The target was ribosome-binding factor A, a bacterial protein that helps the small ribosomal subunit mature.

Target sequence: MNNNKPYSRLERINNQILSIIGDAFIERMPSSEFGLLTISRVKVSSDLRNADIFYTVFNPQKTKKELNIAINKKRKFFRKILSIKMQTKNIPDLSFYYDDTFEYQNHLNELFKKINIK

Starting binder, a 92-residue minibinder: PSEEEEKALEERRERQILFFKNARKAYMYNFRKRFDEFSEEEREELISLLKEVKEKIKQLKTADPEEMEEIRKEGMRLFSRLWEIVYEEPNQ

This is the structural model for those sequences.
């Protein structure tokens, strides 16, 4: 009997989505127009119905709000790409979120500089 | 440091490596796609910068927190220079 643990299956699906959508960003979201968009993290629901895709941007050419609107307007386009390139019949619905992890760390560093902790 | 602090550090490392890999991949794609638009001097510099990014990715795998921050700063300088070459044309 195969022992299919949901954890390893979810990891594989996360990695496939990360790779496929990452490449689609490079090809379909020109850096000169948006800045350099990258996928930082993917979280697929355990029932495989939804995928939260977190992205970062280097040298943004649009505001965070404009980027998020533009990317999410293409949700169905990106989902279509997944359906073509993934060898699974159940493709999750996509939602895109700005990943502010690097900005948050820079903000903390600037705060600590201002209050002279070090 | 707590187990939670070590886990947070490892997650930060993984995200930084992923960002560097994805950024390098994007610059490689545009370099290949637009190869003929670059001078030989620009091509040589792009290759050198992309090799440096690859080396920073290797260094991140074993970097301590202070080294990770220095690698992040150097990486941002490398990405800024790559951006200038690929997306901006400096005046002669």
């Amino acid at each position: 009997m195969n022992n299919n643990k949901p954890y390893s299956r979810l990891e594989r699906i996360n990695n496939q989505i990360l790779s496929i959508i990452g490449d689609a960003f490079i090809e379909r979201m020109p850096s000169s127009e948006f800045g350099l968009l990258t996928i930082s993290r993917v979280k697929v629901s355990s029932d495989l119905r939804n995928a939260d895709i977190f992205y970062t941007v280097f040298n943004p050419q649009k505001t965070k709000k404009e980027l998020n609107i533009a990317i999410n307007k293409k949700r169905k386009f990106f989902r279509k790409i997944l359906s073509i390139k993934m060898q699974t019949k159940n493709i999750p619905d996509l939602s895109f979120y700005y990943d502010d992890t690097f900005e948050y760390q820079n903000h903390l560093n600037e705060l600590f500089k201002k209050i002279n902790i070090k | 440091p707590s187990e939670e602090e070590e886990k947070a550090l490892e997650e930060r490392r993984e995200r930084q490596i992923l960002f560097f890999k994805n950024a390098r991949k994007a610059y490689m794609y545009n370099f290949r796609k637009r190869f003929d638009e670059f001078s030989e001097e620009e091509r040589e510099e792009l290759i050198s910068l992309l090799k440096e990014v690859k080396e920073k990715i290797k260094q991140l795998k074993t970097a301590d927190p202070e080294e990770m921050e220095e690698i992040r700063k150097e990486g941002m300088r490398l990405f800024s220079r790559l951006w200038e070459i690929v997306y901006e044309e400096p005046n002669q």

The site spanned the target's strand residues L36, T38, I39, S40 and F58, flanked by helices carrying I26, S31 and S32 on one side and T101 and F102 on the other. The binder met it with helices 1 and 3. All structures and binding changes here were computed, and none was checked by experiment. Each mutant was compared with the working design, the best so far, and was dropped unless it improved on it.

## Mutant 1

In the presence of E3P+Q16L+F79L, predicted binding was enhanced. On helix 1, position 3 made no lasting contact either way, but L16 reached the target's F102, which glutamine had not. On helix 3, L79 kept phenylalanine's contact with target F58. The new hydrophobic contact may explain the gain, though no replacement was tested alone. All three entered the working design.

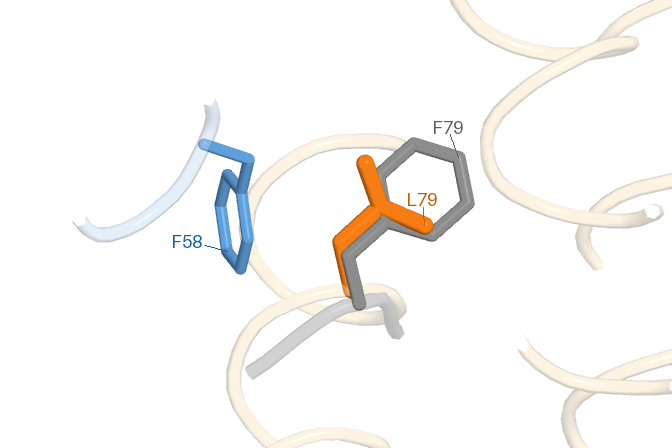
F79L beside target F58, with the old side chain in gray, the new one in orange and target residues in blue. Only one of the repeated predictions is pictured each time, with dashes for its possible hydrogen bonds; the text counts only contacts that most of the models share.

## Mutant 2

Put simply, A23D+A26Y+L79V was predicted to make the binder stick far less tightly. The complex could not be modelled reliably. Both helix 1 alanines had rested against the target's L36, so a charge and a large ring were plausibly poor fits there. Valine may also have been too short to reach target F58.

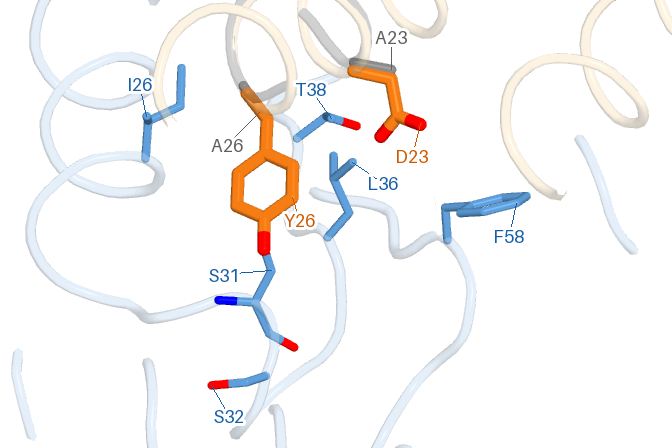
A26Y and A23D, overlaid on the earlier pose, near target I26, L36, T38 and F58.

## Mutant 3

When A26V+Y29H+L79G was introduced, modelled binding was greatly weakened. V26 still met the target's I26 and L36, but H29 held only I26, losing tyrosine's contact with E27. G79 hardly reached target F58, although binder R15 gained contact with target T101. Glycine removes hydrophobic surface and destabilizes helices, making it a reasonable suspect.

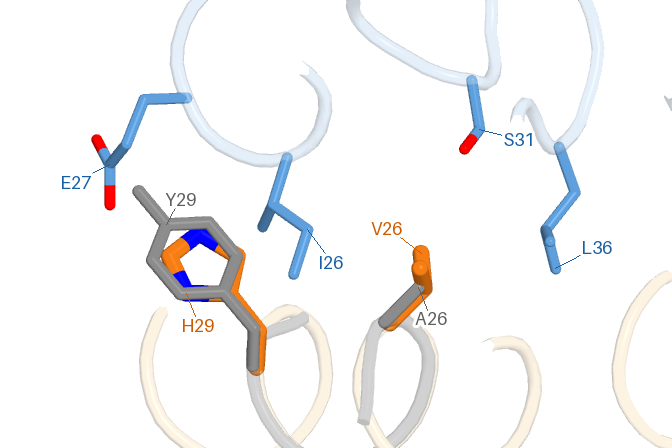
A26V and Y29H with target I26, E27, S31 and L36.

## Mutant 4

Introducing R12K+F19M+A26E sharply decreased predicted affinity, leaving no trustworthy binding arrangement. R12 had lacked a stable contact, whereas F19 had lain against the target's T56, F58 and F102. Losing that ring, or putting glutamate beside the target's nonpolar I26 and L36, could each have been costly.

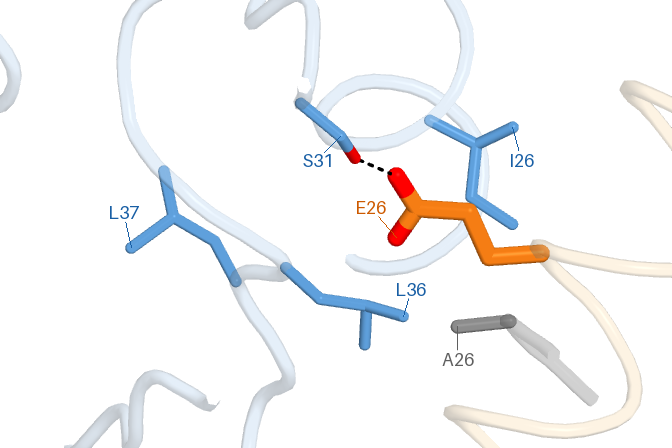
A26E with target I26, S31, L36 and L37.

## Mutant 5

Under L79Y alone, computed affinity moved steeply downward. Tyrosine touched the target's F58 just as leucine had, so the contacts did not explain the drop. Perhaps the larger ring and its hydroxyl were hard to accommodate there.

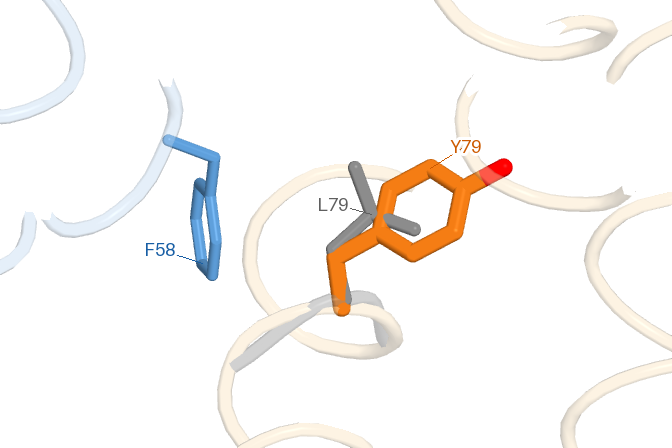
L79Y beside target F58, with the old binder overlaid on the new pose.

## Mutant 6

On this prediction, E69Y+R72N+W83T made binding much weaker, and the binder's placement became uncertain. Of these helix 3 residues, E69 had held no firm contact and R72 had only grazed target N106. W83, however, had spanned the target's S31, G35, F58, N59 and Q61, a surface that threonine probably could not cover.

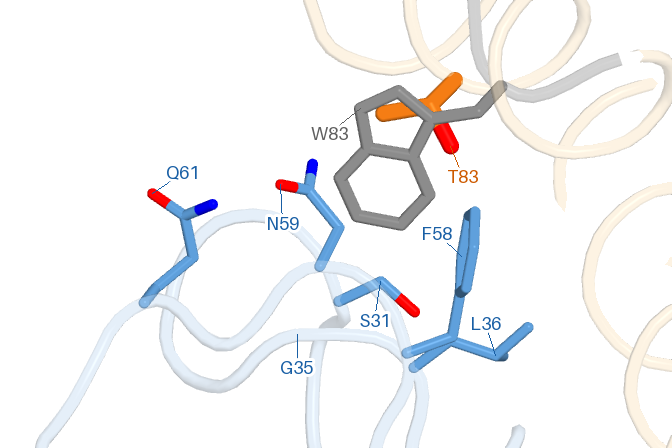
W83T with target S31, G35, F58, N59 and Q61.

## Mutant 7

In the presence of R15L+Y87N, predicted binding was greatly diminished. R15 had formed a salt bridge with the target's D99 and a hydrogen bond with T101, while lying near the like-charged R41. Leucine traded these for nonpolar contact with T101 and F102. N87 only brushed target S31 and S32, where tyrosine had rested, and binder A23 lost target L36. Either replacement could have been responsible.

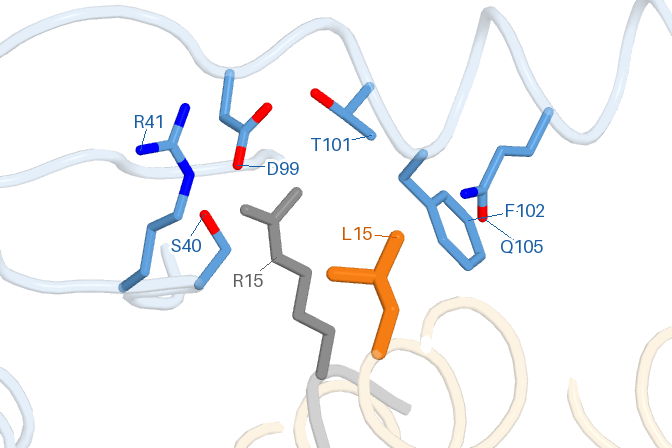
R15L with target R41, D99, T101 and F102.

## Mutant 8

Put simply, W83F was predicted to loosen the binder's hold drastically. No dependable complex emerged, even though the side chain remained aromatic. This single replacement suggested that tryptophan's broad double ring, and perhaps its NH, was needed to cover the target from S31 and G35 across to F58, N59 and Q61.

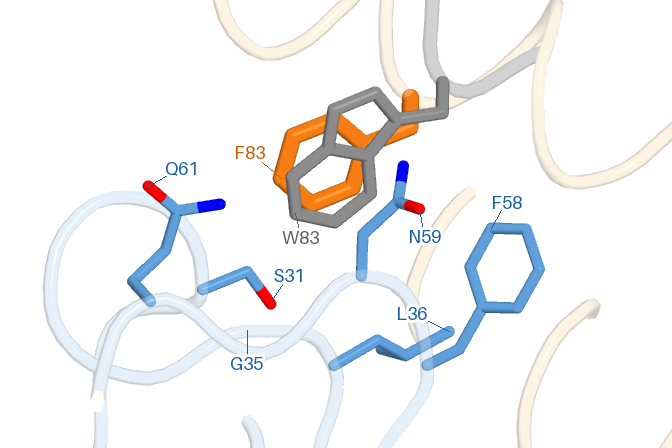
W83F with target S31, G35, F58, N59 and Q61.

## Mutant 9

When A23T+Y27F+E69Y was introduced, modelled binding was severely weakened. T23 only skimmed the target's L36, T38 and F58, and binder A26 lost L36. Yet F27 kept L36 and added F58, Y69 found target N109, and binder W83 gained L36. Those additions did not compensate, possibly because branched threonine disturbed the close seating of helix 1.

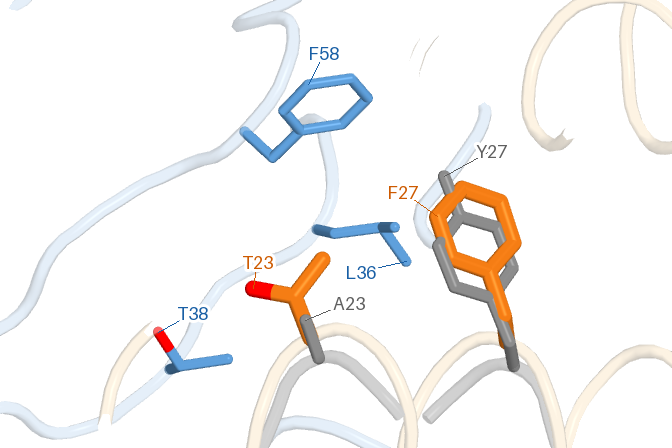
Y27F and A23T with target L36, T38 and F58.

## Mutant 10

Introducing F19W+A23I decreased predicted affinity. W19 retained the target's F58 and F102 but lost T56, while I23 met T38 and F58 instead of L36. Again binder A26 let go of target L36 as W83 picked it up. Extra bulk at position 23, shared with the previous mutant, may have caused that rearrangement.

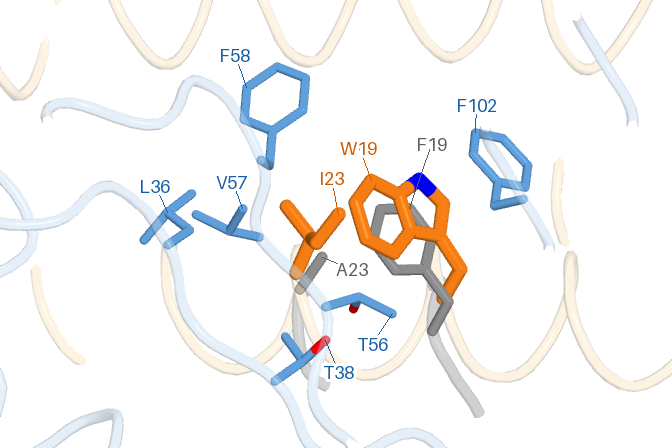
F19W and A23I with target L36, T38, T56, F58 and F102.

## Mutant 11

Under R72N+S80Q, computed affinity moved upward. Position 72 merely exchanged a faint contact with the target's N106 for one with Q105. S80 had hardly reached target F58, whereas the longer Q80 hydrogen-bonded to loop residue N59. That bond was the likelier source of the gain, although the replacements were not separated. Both were carried forward.

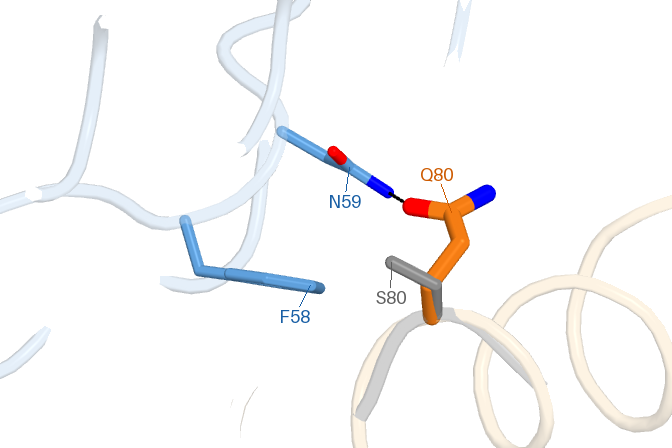
S80Q with target F58 and N59, the old binder overlaid on the new pose.

## Mutant 12

On this prediction, F19N+N22W+W83Y made binding far weaker, with no credible docking. The mutant removed the ring lying against the target's F58 and F102, replaced the amide bonded to the backbone of target I39, and shrank W83. Given W83F, the last replacement might have been enough by itself.

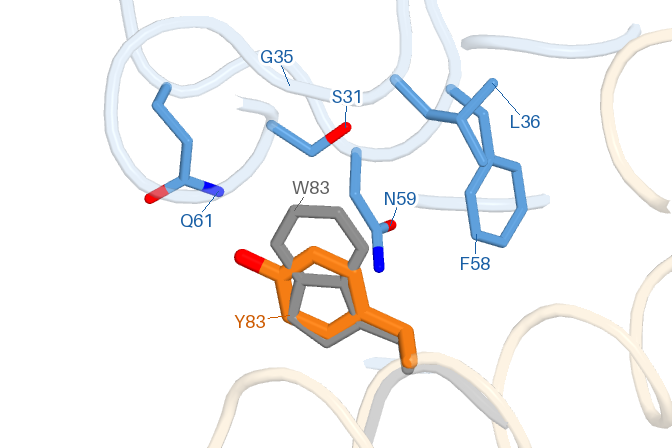
W83Y, overlaid on the earlier pose, near target S31, G35, F58, N59 and Q61.

## Mutant 13

In the presence of K25N+Y87I, predicted binding was diminished. The short, neutral N25 lost lysine's salt bridge with the target's D23 and most of its contact with I26. I87 still met target S31 and S32, but binder F19 lost target F102 and A23 lost L36. The missing charge pair offered one plausible explanation.

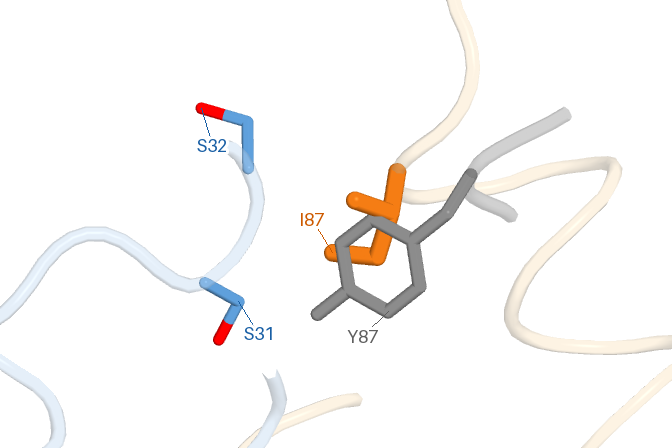
Y87I with target S31 and S32.

## Mutant 14

Put simply, N22Q was predicted to make the binder stick more tightly. Glutamine kept asparagine's contact with the target's T38 and its hydrogen bond to the I39 backbone, and now also nestled against I39. The extra methylene apparently improved the fit while preserving the amide that suits a strand's exposed backbone. Q22 joined the working design.

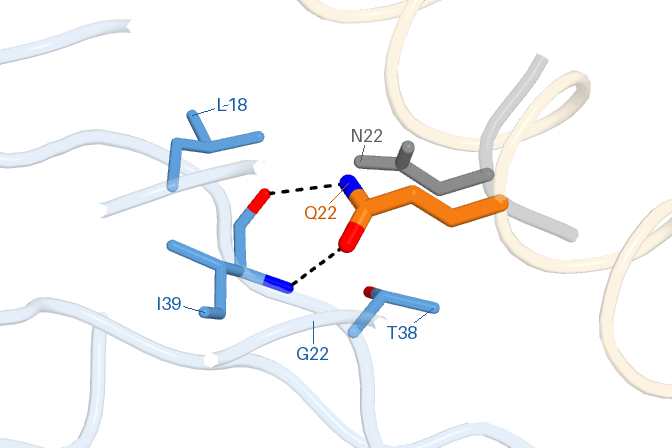
N22Q with target L18, G22, T38 and I39.

## Mutant 15

When R12L+L18K+A26V was introduced, modelled binding was weakened. L12 engaged the target's L108 and F112, where arginine had only grazed Q105 and L108. However, K18 gave up target S40 and scarcely met the target's own L18, and V26 lost target I26. Binder R15 also lost its hydrogen bond to target T101, and Q22 its snug fit against I39. Lysine beside a nonpolar target residue may have outweighed any benefit from L12.

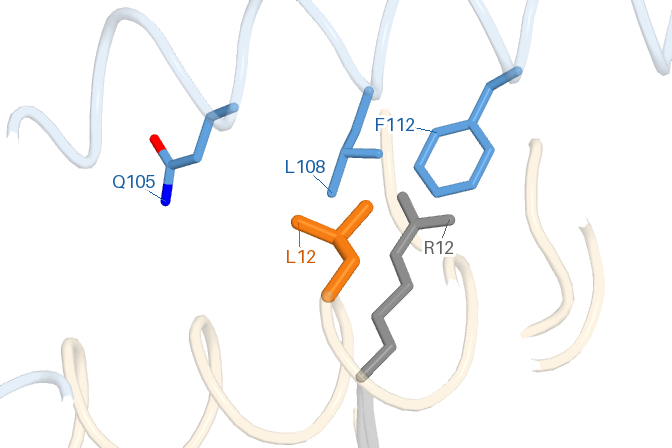
R12L with target Q105, L108 and F112.

## Mutant 16

Introducing R15S left predicted affinity essentially unchanged, so R15 stayed. Serine kept contact with the target's F102 and lost the salt bridge to D99 and the hydrogen bond to T101, but also escaped the nearby positive charge of R41. These effects may have cancelled. In hindsight, losing arginine's bonds was probably not enough to explain R15L+Y87N.

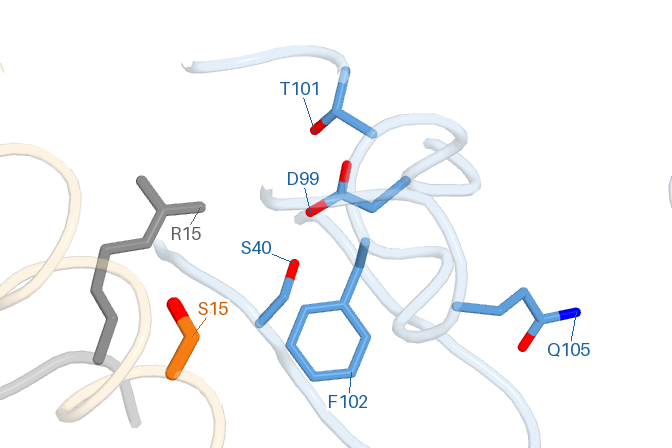
R15S with target S40, D99, T101 and F102.

## Mutant 17

Under Y87R, computed affinity moved downward. Arginine left the target's S31 and S32 and only brushed Q61. Binder R12 gained target Q105, but A23 and A26 both lost target L36. Tyrosine at this end of helix 3 therefore seemed to help keep helix 1 seated as well.

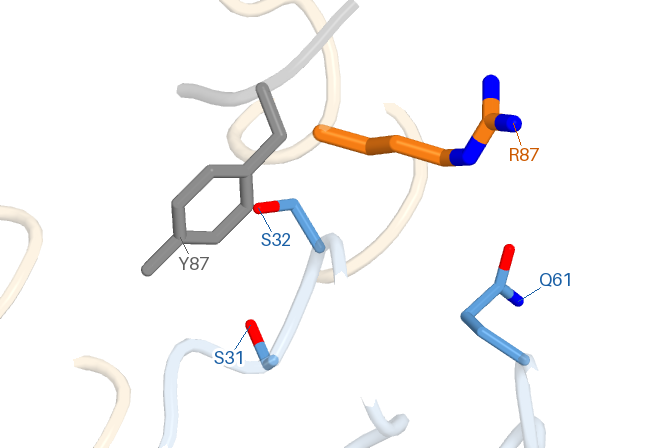
Y87R with target S31, S32 and Q61.

## Mutant 18

On this prediction, L16F+Y87T made binding weaker. F16 had only marginal contact with the target's F102, as L16 did by this stage. T87 held no lasting contact, and binder A23 and A26 again lost target L36, while R15 no longer sat near target R41. The resemblance to Y87R pointed toward the missing tyrosine, without isolating it.

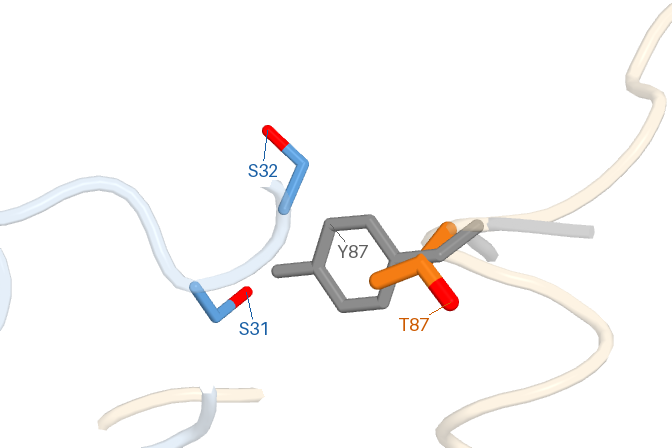
Y87T with target S31 and S32.

## Mutant 19

In the presence of R15I+F19Y+Q22T, predicted binding was greatly diminished, and the binder shifted position. I15 lost arginine's polar bonds, Y19 kept the target's F58 and F102 but lost T38, and T22 left T38 and I39 for F58 and F102. Binder L18 moved from target L18 and S40 to F102, A23 moved from L36 to F58, and A26 gained T38. Losing the hydrogen bond to the I39 backbone may have let helix 1 slide.

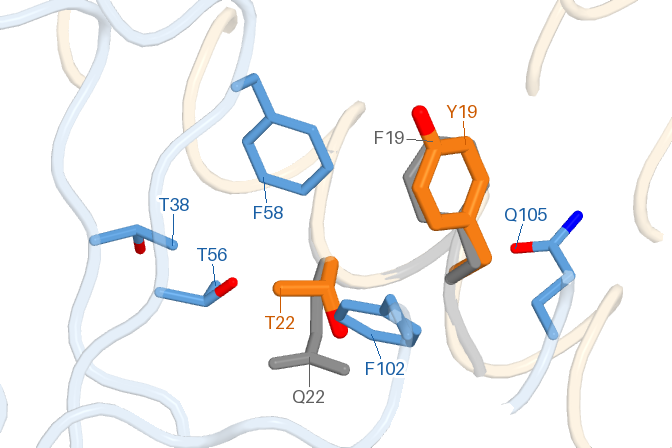
F19Y and Q22T with target T38, T56, F58 and F102, the old binder overlaid on the new pose.

## The final design

The best design was mutant 14, carrying E3P+Q16L+N22Q+R72N+F79L+S80Q. It was predicted to bind far better than the starting binder, and its interface was modelled with confidence.

Final sequence: PSPEEEKALEERRERLILFFKQARKAYMYNFRKRFDEFSEEEREELISLLKEVKEKIKQLKTADPEEMEEINKEGMRLLQRLWEIVYEEPNQ

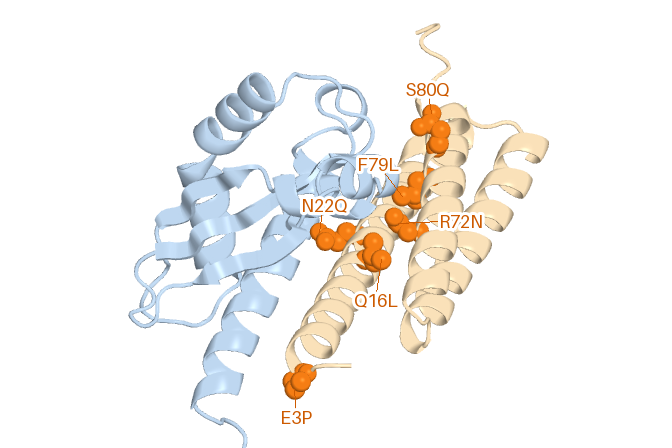
The final complex, with the target in pale blue, the binder in pale orange and side chains that differ from the start as orange spheres.

## What this target wanted

The predictions favored a hydrophobic center around the target's F58, supplied by binder F19, M76, L79 and W83. Tryptophan at 83 was the clearest requirement, since even phenylalanine was a poor substitute, and leucine at 79 was much preferred to tyrosine. Tyrosine also suited position 87, against target S31 and S32, and every mutant replacing it had weaker predicted binding.

Along helix 1, the predictions favored leucine at 18, small alanines at 23 and 26 against target L36, and tyrosines at 27 and 29, although that evidence came only from combined replacements. Favored polar contacts were glutamine at 22 for the target's I39 backbone and, less certainly, glutamine at 80 for N59 and lysine at 25 for D23. Position 15 accepted serine about as well as arginine.

The things to avoid, on these predictions, were smaller side chains at 83, tyrosine at 79, arginine at 87 and probably bulk or charge at 23 and 26. New contacts elsewhere did not make up for unseating helix 1 from the target's L36.